# Shaping a nanobody against a STAS/SEC14 domain protein

The target is a STAS/SEC14 domain-containing protein from Flavobacterium, possibly just one domain of it. The site centers on an exposed strand, with a helix nearby. All structures and binding effects described here come from computer prediction, not laboratory measurement.

Target: MKNNAIVPYATENYLSFLKELKESILHSKLQYSSIDLKLIQEMTYGEVEESIKNAIEICHLVGIESEYHFKKIYVFHVDNNSINIDWRMSKKGFNLVIMQLQKINKKNAIWLWKLADN

Starting nanobody: EVQLVESGGGLVQPGGSLRLSCAASGRTSSFTNMGWFRQAPGKGRELVASIRSSSGSTYYPDSVEGRFTISRDNAKRMVYLQMNSLRAEDTAVYYCAAGNWSGNTFRIDYWGQGTQVTVSS

The predicted pose of the binder on its target:
Amino acid sequence: MKNNAIVPYATENYLSFLKELKESILHSKLQYSSIDLKLIQEMTYGEVEESIKNAIEICHLVGIESEYHFKKIYVFHVDNNSINIDWRMSKKGFNLVIMQLQKINKKNAIWLWKLADN
Amino acid sequence: EVQLVESGGGLVQPGGSLRLSCAASGRTSSFTNMGWFRQAPGKGRELVASIRSSSGSTYYPDSVEGRFTISRDNAKRMVYLQMNSLRAEDTAVYYCAAGNWSGNTFRIDYWGQGTQVTVSS
């Protein structure tokens, strides 16, 4: 589709639009949740939250806004009058959390092994 | 995207009244309920009132029932919390919230910035 040899100004605007579109699509794909973290059920909630905090810090250190990969969702339960946190994560966010876990068990070791393939 | 902006917080004497307001903007059709939560220092957030946009049905925990009233103005995209007979334990940051209530759970997708309510003699 790029038959015009010289369109540098249009190319820059188009790349900016594509970047914004890509970021919007990536943000909408927060498909992983706290239920998916059951691979790490042997850990306390505090240990899981610390790993999420560390993964968010990685985003900040590399200049990526963490909201594209993590969202804290509060869930209120009428039955016991309690509120819980259900984290929603992108696939990359979920993988970063797995890499930040302090304890190794068989389930997350298998996951880490697969991540190391690349 | 939904934005929620609270107003109306402040300092009030015990037994007094205060009315909080929450303006909603953006795609307000994306949620079923709005509500108010509060967070006292060192504690987690707790629900104080919820209202279903479609029906106007309300929910209150026992700690505030009879003293707090949630109401709405759909034309202005506003939700209000009337707080009467205020007590020192009502001191907290109050947050407007919007999300989807299904069965016995309320999933909150959007929060306001919070407004401080202080009940002190």

Numbering runs sequentially along each chain, not by an antibody scheme. The nanobody's CDR3 loop pairs with the target strand through backbone hydrogen bonds, while framework residues cover target Tyr74 and Phe76. Every change is made in the nanobody's parent sequence, the best design so far.

## Ile106, Leu108 and Ala109

Phe106 and Ile108 pack against target Phe76 and Tyr74 respectively and bond to their backbones, while Asp109 grazes target Lys71 and Ile73. What follows from isoleucine in place of Phe106, leucine in place of Ile108 and alanine in place of Asp109?

Computed binding goes down sharply. No reliable pose emerges, perhaps because two strand-pairing residues change shape at once.

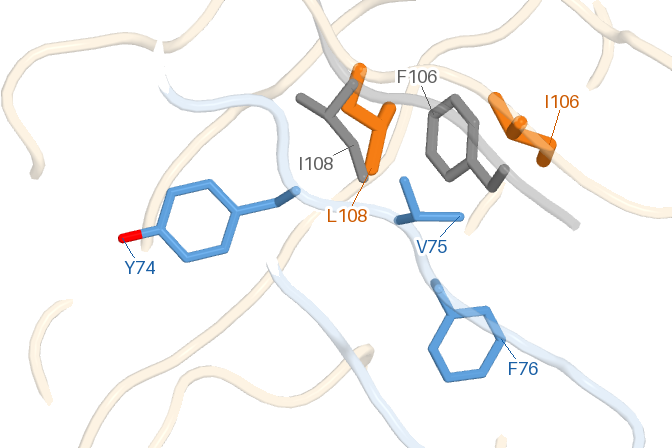
Ile106 and Leu108 overlaid on the parent pose near target Tyr74 and Phe76, with old side chains gray, new ones orange and target residues blue. These views use one predicted model apiece and draw its polar contacts as dashes; a bond that most other predictions lack is treated as absent in the text.

## Phe59 and Thr106

Tyr59, in CDR2, touches target Phe76 and Val78. How about phenylalanine in place of Tyr59, with threonine in place of Phe106, which also meets target Phe76?

This is a far poorer predicted binder, with no dependable pose. Threonine probably cannot reproduce the packing between two aromatic rings.

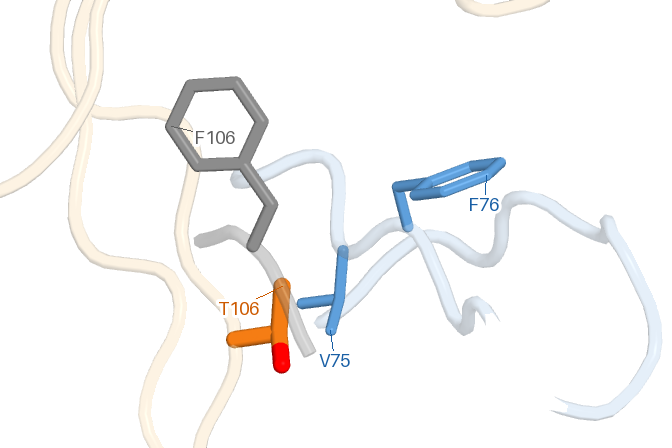
Thr106 overlaid on the parent pose beside target Val75 and Phe76.

## Leu101 and Tyr105

In CDR3, Trp101 rests on target Phe76 and Val78, and Thr105 on target His77. What about leucine in place of Trp101 and tyrosine in place of Thr105?

The pair is expected to hurt badly. The pose is uncertain; lost hydrophobic cover or crowding by tyrosine could be responsible.

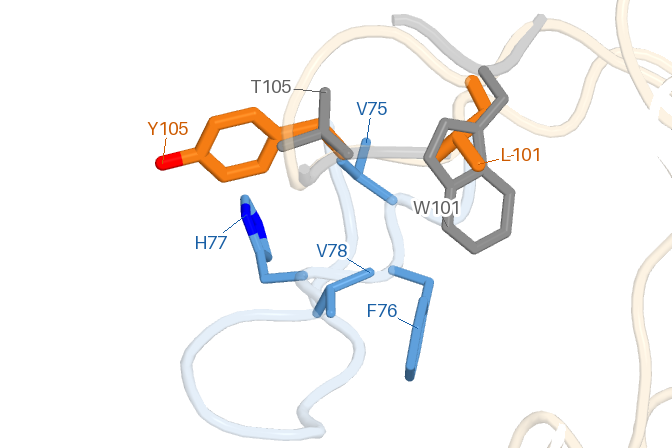
Leu101 and Tyr105 overlaid on the parent pose along target Val75 to Val78.

## Val106 and His109

Can valine in place of Phe106 and histidine in place of Asp109 serve at the close contact with target Phe76 and the glancing one with target Lys71 and Ile73?

The variant underperforms heavily in silico and finds no convincing pose. Valine favors strands but may be too short here.

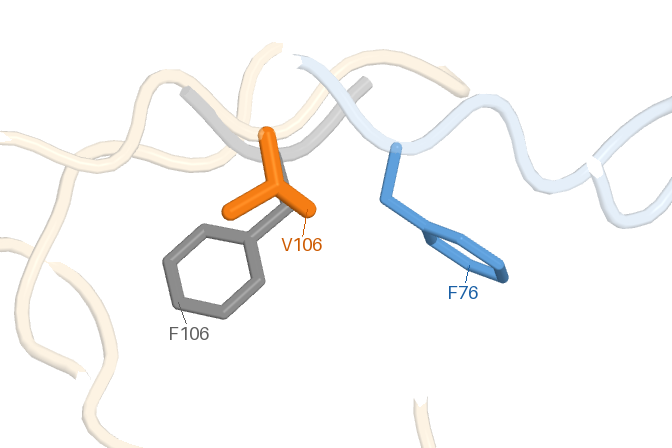
Val106 overlaid on the parent pose beside target Phe76.

## Tyr104 and Glu106

Asn104 hydrogen-bonds to target Asp79 and the backbone of target Val78. What happens with tyrosine in place of Asn104 and, against target Phe76, glutamate in place of Phe106?

Predicted binding falls steeply, again without a trustworthy pose. A charge likely suits this hydrophobic spot poorly, although Phe106 is never changed alone.

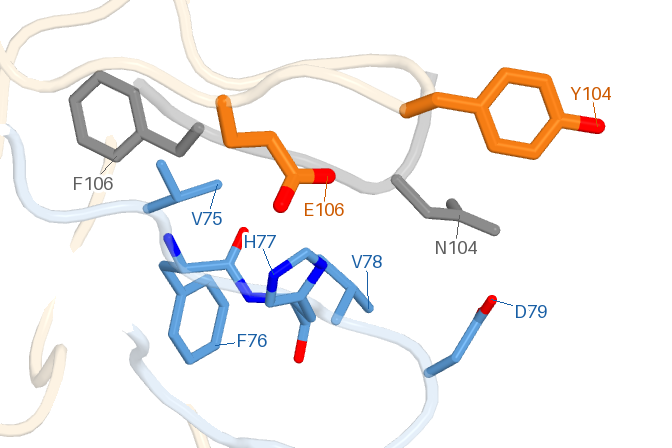
Tyr104 and Glu106 overlaid on the parent pose along target Val75 to Asp79.

## Val53 and Val105

Ser53, in CDR2, has no steady contact, whereas Thr105 meets target His77. Do valine in place of Ser53 and valine in place of Thr105 matter?

Computed binding holds about level, so the parent stays. Val53 makes no lasting contact and Val105 skims target Val75 to His77, suggesting that threonine's hydroxyl is dispensable.

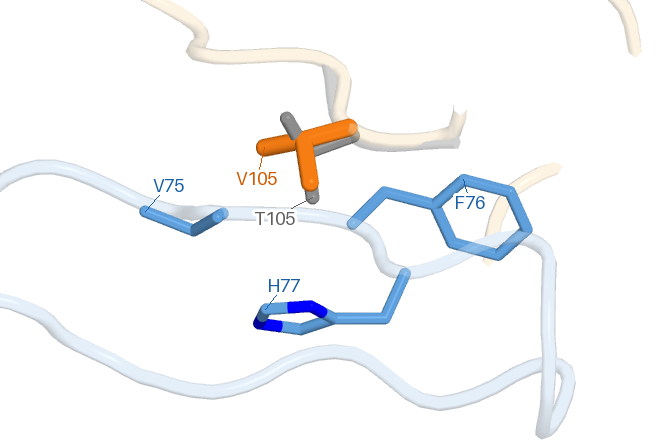
Val105 near target Val75 to His77, with the parent overlaid on the new pose.

## Ser104 and Leu108

Asn104 and Ile108 hold opposite ends of the pairing, at target Val78 and Tyr74. What of serine in place of Asn104 and leucine in place of Ile108?

The variant is a poorer predicted binder, and its pose is doubtful. Serine may fall short of target Asp79, or leucine may favor the strand shape less.

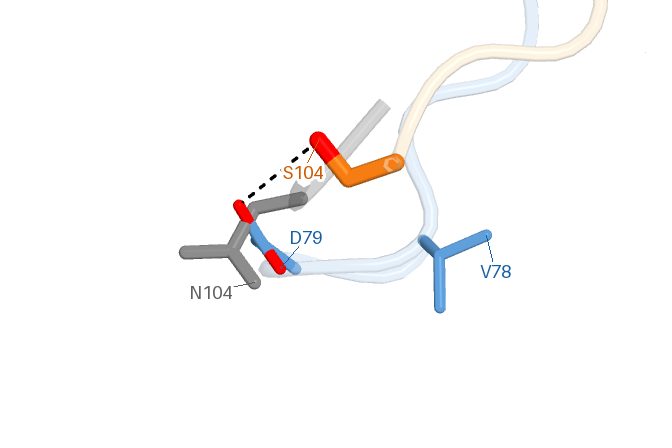
Ser104 with target Val78 and Asp79.

## Met104 and Asn107

Arg107 lies on target Ile73 and Val75, forming a salt bridge with target Asp86 close to the like-charged target Arg88. What comes of asparagine in place of Arg107, plus methionine in place of Asn104, the partner of target Asp79?

These changes are expected to hurt. No firm pose appears, possibly because both acidic residues lose their partners.

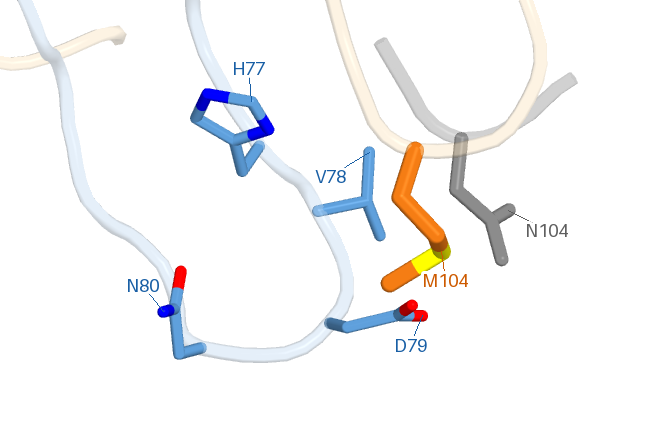
Met104 overlaid on the parent pose near target His77 to Asn80.

## Ile105, Lys107 and Ser109

Thr105, Arg107 and Asp109 run along the target from His77 to Lys71. How do isoleucine in place of Thr105, lysine in place of Arg107 and serine in place of Asp109 fare?

They perform much like the parent in silico and are not kept. Ile105 still meets target His77, and Ser109 grazes target Lys71 and Ile73. Lys107 retains only target Val75, so the salt bridge seems optional.

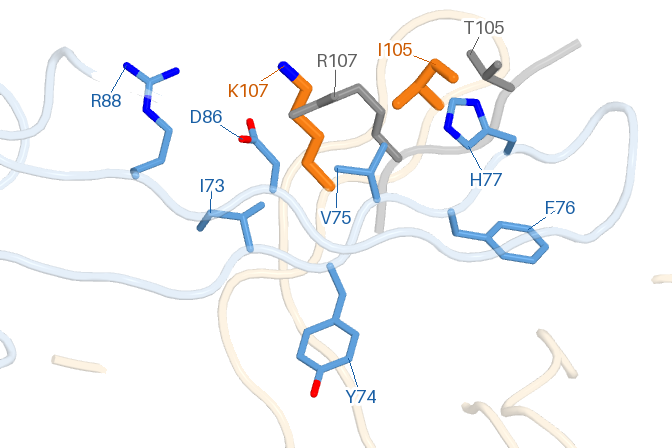
Ile105 and Lys107 with target Ile73 to His77, Asp86 and Arg88.

## Glu100 and Trp109

Asn100, in CDR3, has no steady contact, and Asp109 only brushes target Lys71 and Ile73. What do glutamate in place of Asn100 and tryptophan in place of Asp109 bring?

Computed binding goes up, and this variant becomes the parent. Trp109 packs against target His27, Leu30, Lys71, Ile73 and Arg88, while Glu100 has no stable partner. The broad ring plausibly fills space between helix and strand, outweighing the loss of Arg107's salt bridge.

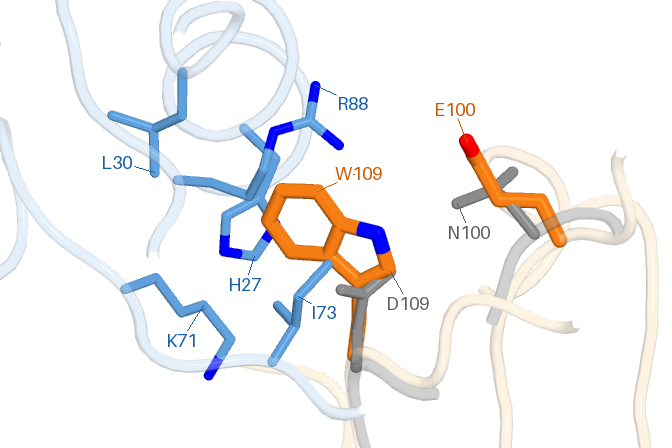
The Glu100 and Trp109 changes near target His27, Leu30, Lys71, Ile73 and Arg88, with the parent overlaid on the new pose.

## Arg30, Tyr31 and Arg109

Ser30 and Phe31, in CDR1, lack steady contacts; Trp109 sits between the target's helix and strand. What results from arginine in place of Ser30, tyrosine in place of Phe31 and arginine in place of Trp109?

The variant is a much poorer predicted binder. The pose shifts, Arg30 skims target Glu20 and Glu23, and Tyr31 finds no partner. Arg109 loses the ring's packing and approaches target Lys71, which probably repels it.

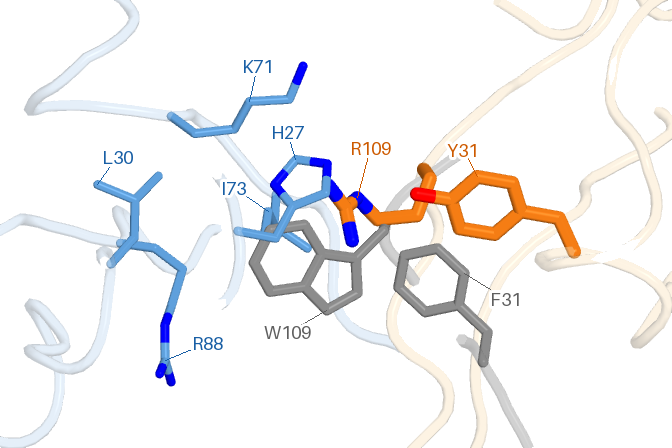
The Tyr31 and Arg109 changes, with target His27, Leu30, Lys71, Ile73 and Arg88.

## Leu53, Asn100 and Asp109

Among Ser53, Glu100 and Trp109, only the last touches the target steadily, around His27 and Ile73. What about leucine in place of Ser53, asparagine in place of Glu100 and aspartate in place of Trp109?

The variant underperforms in silico. Arg107 regains its salt bridge, but Asp109 merely grazes target Lys71 and Ile73. With Leu53 and Asn100 lacking contacts, the missing ring is the likeliest cause.

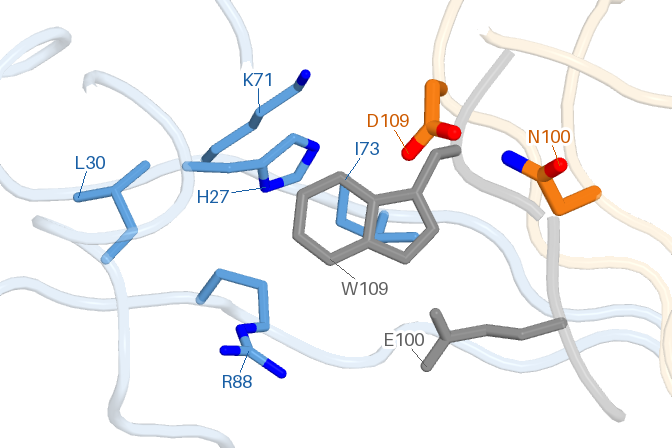
The Asn100 and Asp109 changes, with target His27, Leu30, Lys71, Ile73 and Arg88.

## Tyr26, Tyr27 and Arg104

In CDR1, Gly26 has no steady contact and Arg27 brushes target Glu20; in CDR3, Asn104 bonds to target Val78 and Asp79. What follows from tyrosine in place of Gly26, tyrosine in place of Arg27 and arginine in place of Asn104?

The trio is expected to help and is carried forward. Tyr26 lies on target Lys19, Glu20 and Glu23, while Tyr27 only brushes that glutamate at 20. Arg104 keeps the backbone bond and forms a salt bridge with target Asp79. Nanobody Val2 and Ser30 also engage the helix, so both wider coverage and charge pairing may contribute.

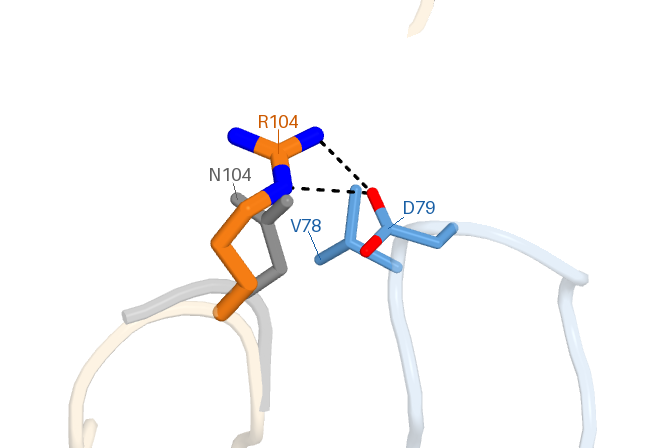
Arg104 with target Val78 and Asp79.

## Gly26, Asn104 and Ser109

Tyr26 covers the target helix, Arg104 pairs with target Asp79, and Trp109 spans helix and strand. What happens with glycine in place of Tyr26, asparagine in place of Arg104 and serine in place of Trp109?

Computed binding goes down markedly. Asn104 still bonds to the target, but the pose moves, Gly26 loses contact and Ser109 only skims target Lys71. Both rings may help secure the helix.

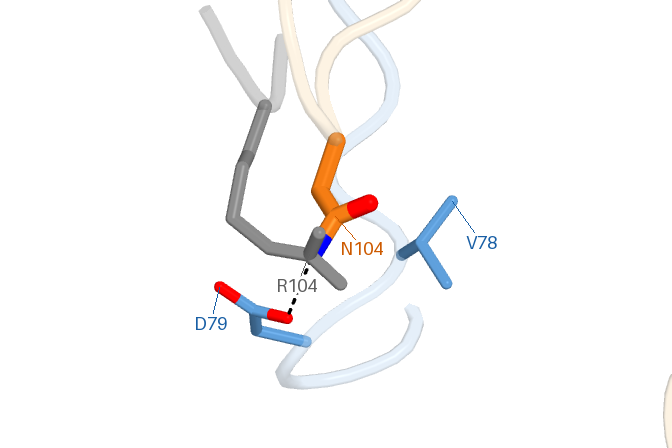
Asn104 with target Val78 and Asp79.

## Gly105, Leu108 and Thr110

Thr105 touches target Val75 and His77, Ile108 pairs with target Tyr74, and Tyr110 hydrogen-bonds to target Glu23 while resting on target Lys71. How do glycine in place of Thr105, leucine in place of Ile108 and threonine in place of Tyr110 compare?

They underperform by a wide margin in silico. Leu108 preserves its contacts, but Thr110 loses its own, Gly105 scarcely touches, and Arg104's backbone bond disappears. Glycine may loosen the strand, and threonine probably lacks tyrosine's reach.

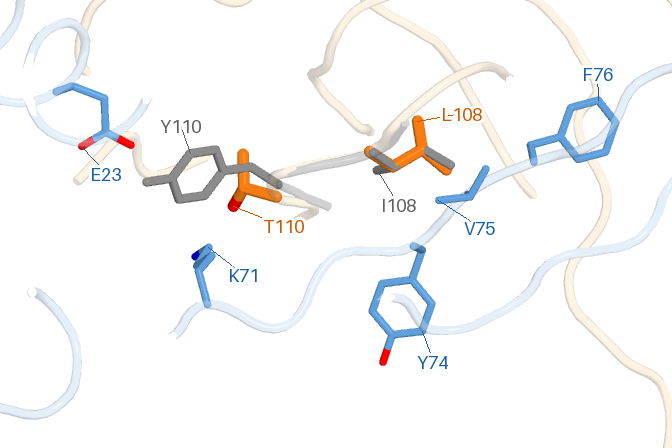
Leu108 and Thr110 with target Glu23, Lys71 and Tyr74 to Phe76.

## Ile28 and Asp109

Thr28, in CDR1, meets target Glu23, and Trp109 packs around target His27 and Ile73. What of isoleucine in place of Thr28 and aspartate in place of Trp109?

Predicted binding drops greatly. The pose shifts, neither new residue holds a contact, and Ser30 leaves the helix, consistent with tryptophan supporting this side of the interface.

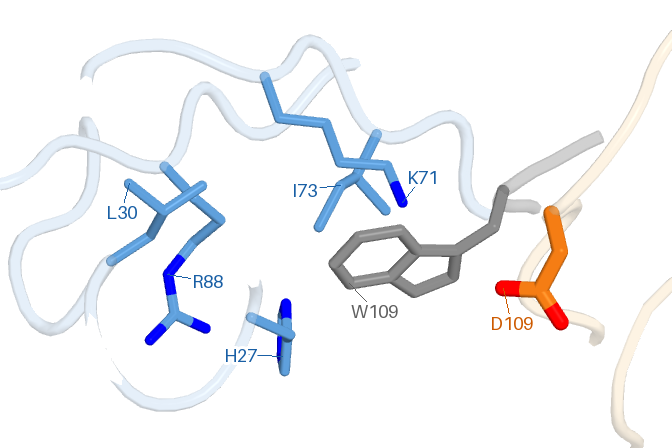
Asp109 with target His27, Leu30, Lys71, Ile73 and Arg88.

## What this target wants

The best design carries Tyr26, Tyr27, Glu100, Arg104 and Trp109. It is a far better predicted binder than the start, though its modelled interface is only moderately certain.

Final nanobody: EVQLVESGGGLVQPGGSLRLSCAASYYTSSFTNMGWFRQAPGKGRELVASIRSSSGSTYYPDSVEGRFTISRDNAKRMVYLQMNSLRAEDTAVYYCAAGEWSGRTFRIWYWGQGTQVTVSS

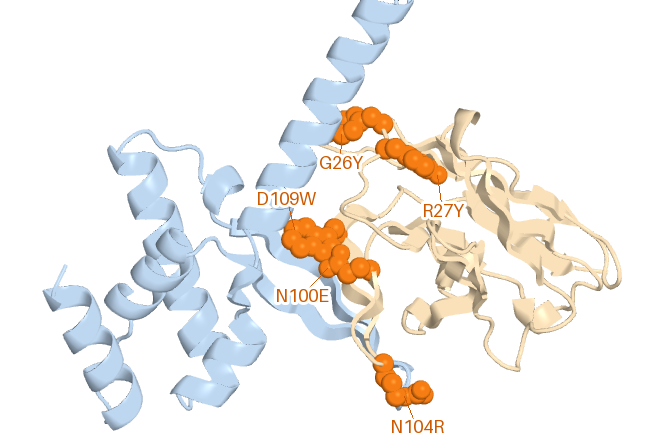
The final complex, with the target pale blue, the nanobody pale orange and the changed side chains as orange spheres.

These preferences are inferences, since every variant combines changes. The predictions favor backbone pairing from nanobody positions 104, 106 and 108 to target Val78, Phe76 and Tyr74. They favor an aromatic ring at 106, isoleucine at 108, and hydrophobic cover from Trp101 and framework Phe37, Leu47 and Trp111. Position 104 suits a hydrogen-bond donor, such as arginine, that reaches target Asp79. Position 105 tolerates threonine, valine or isoleucine.

Toward the helix, the predictions favor tryptophan at 109 and tyrosines at 26 and 110, with Ser30 and Glu100 hydrogen-bonding to target Ser24 and His27 in the final model. They disfavor small or charged side chains at 106 and 109, and variants that put glycine or tyrosine at 105.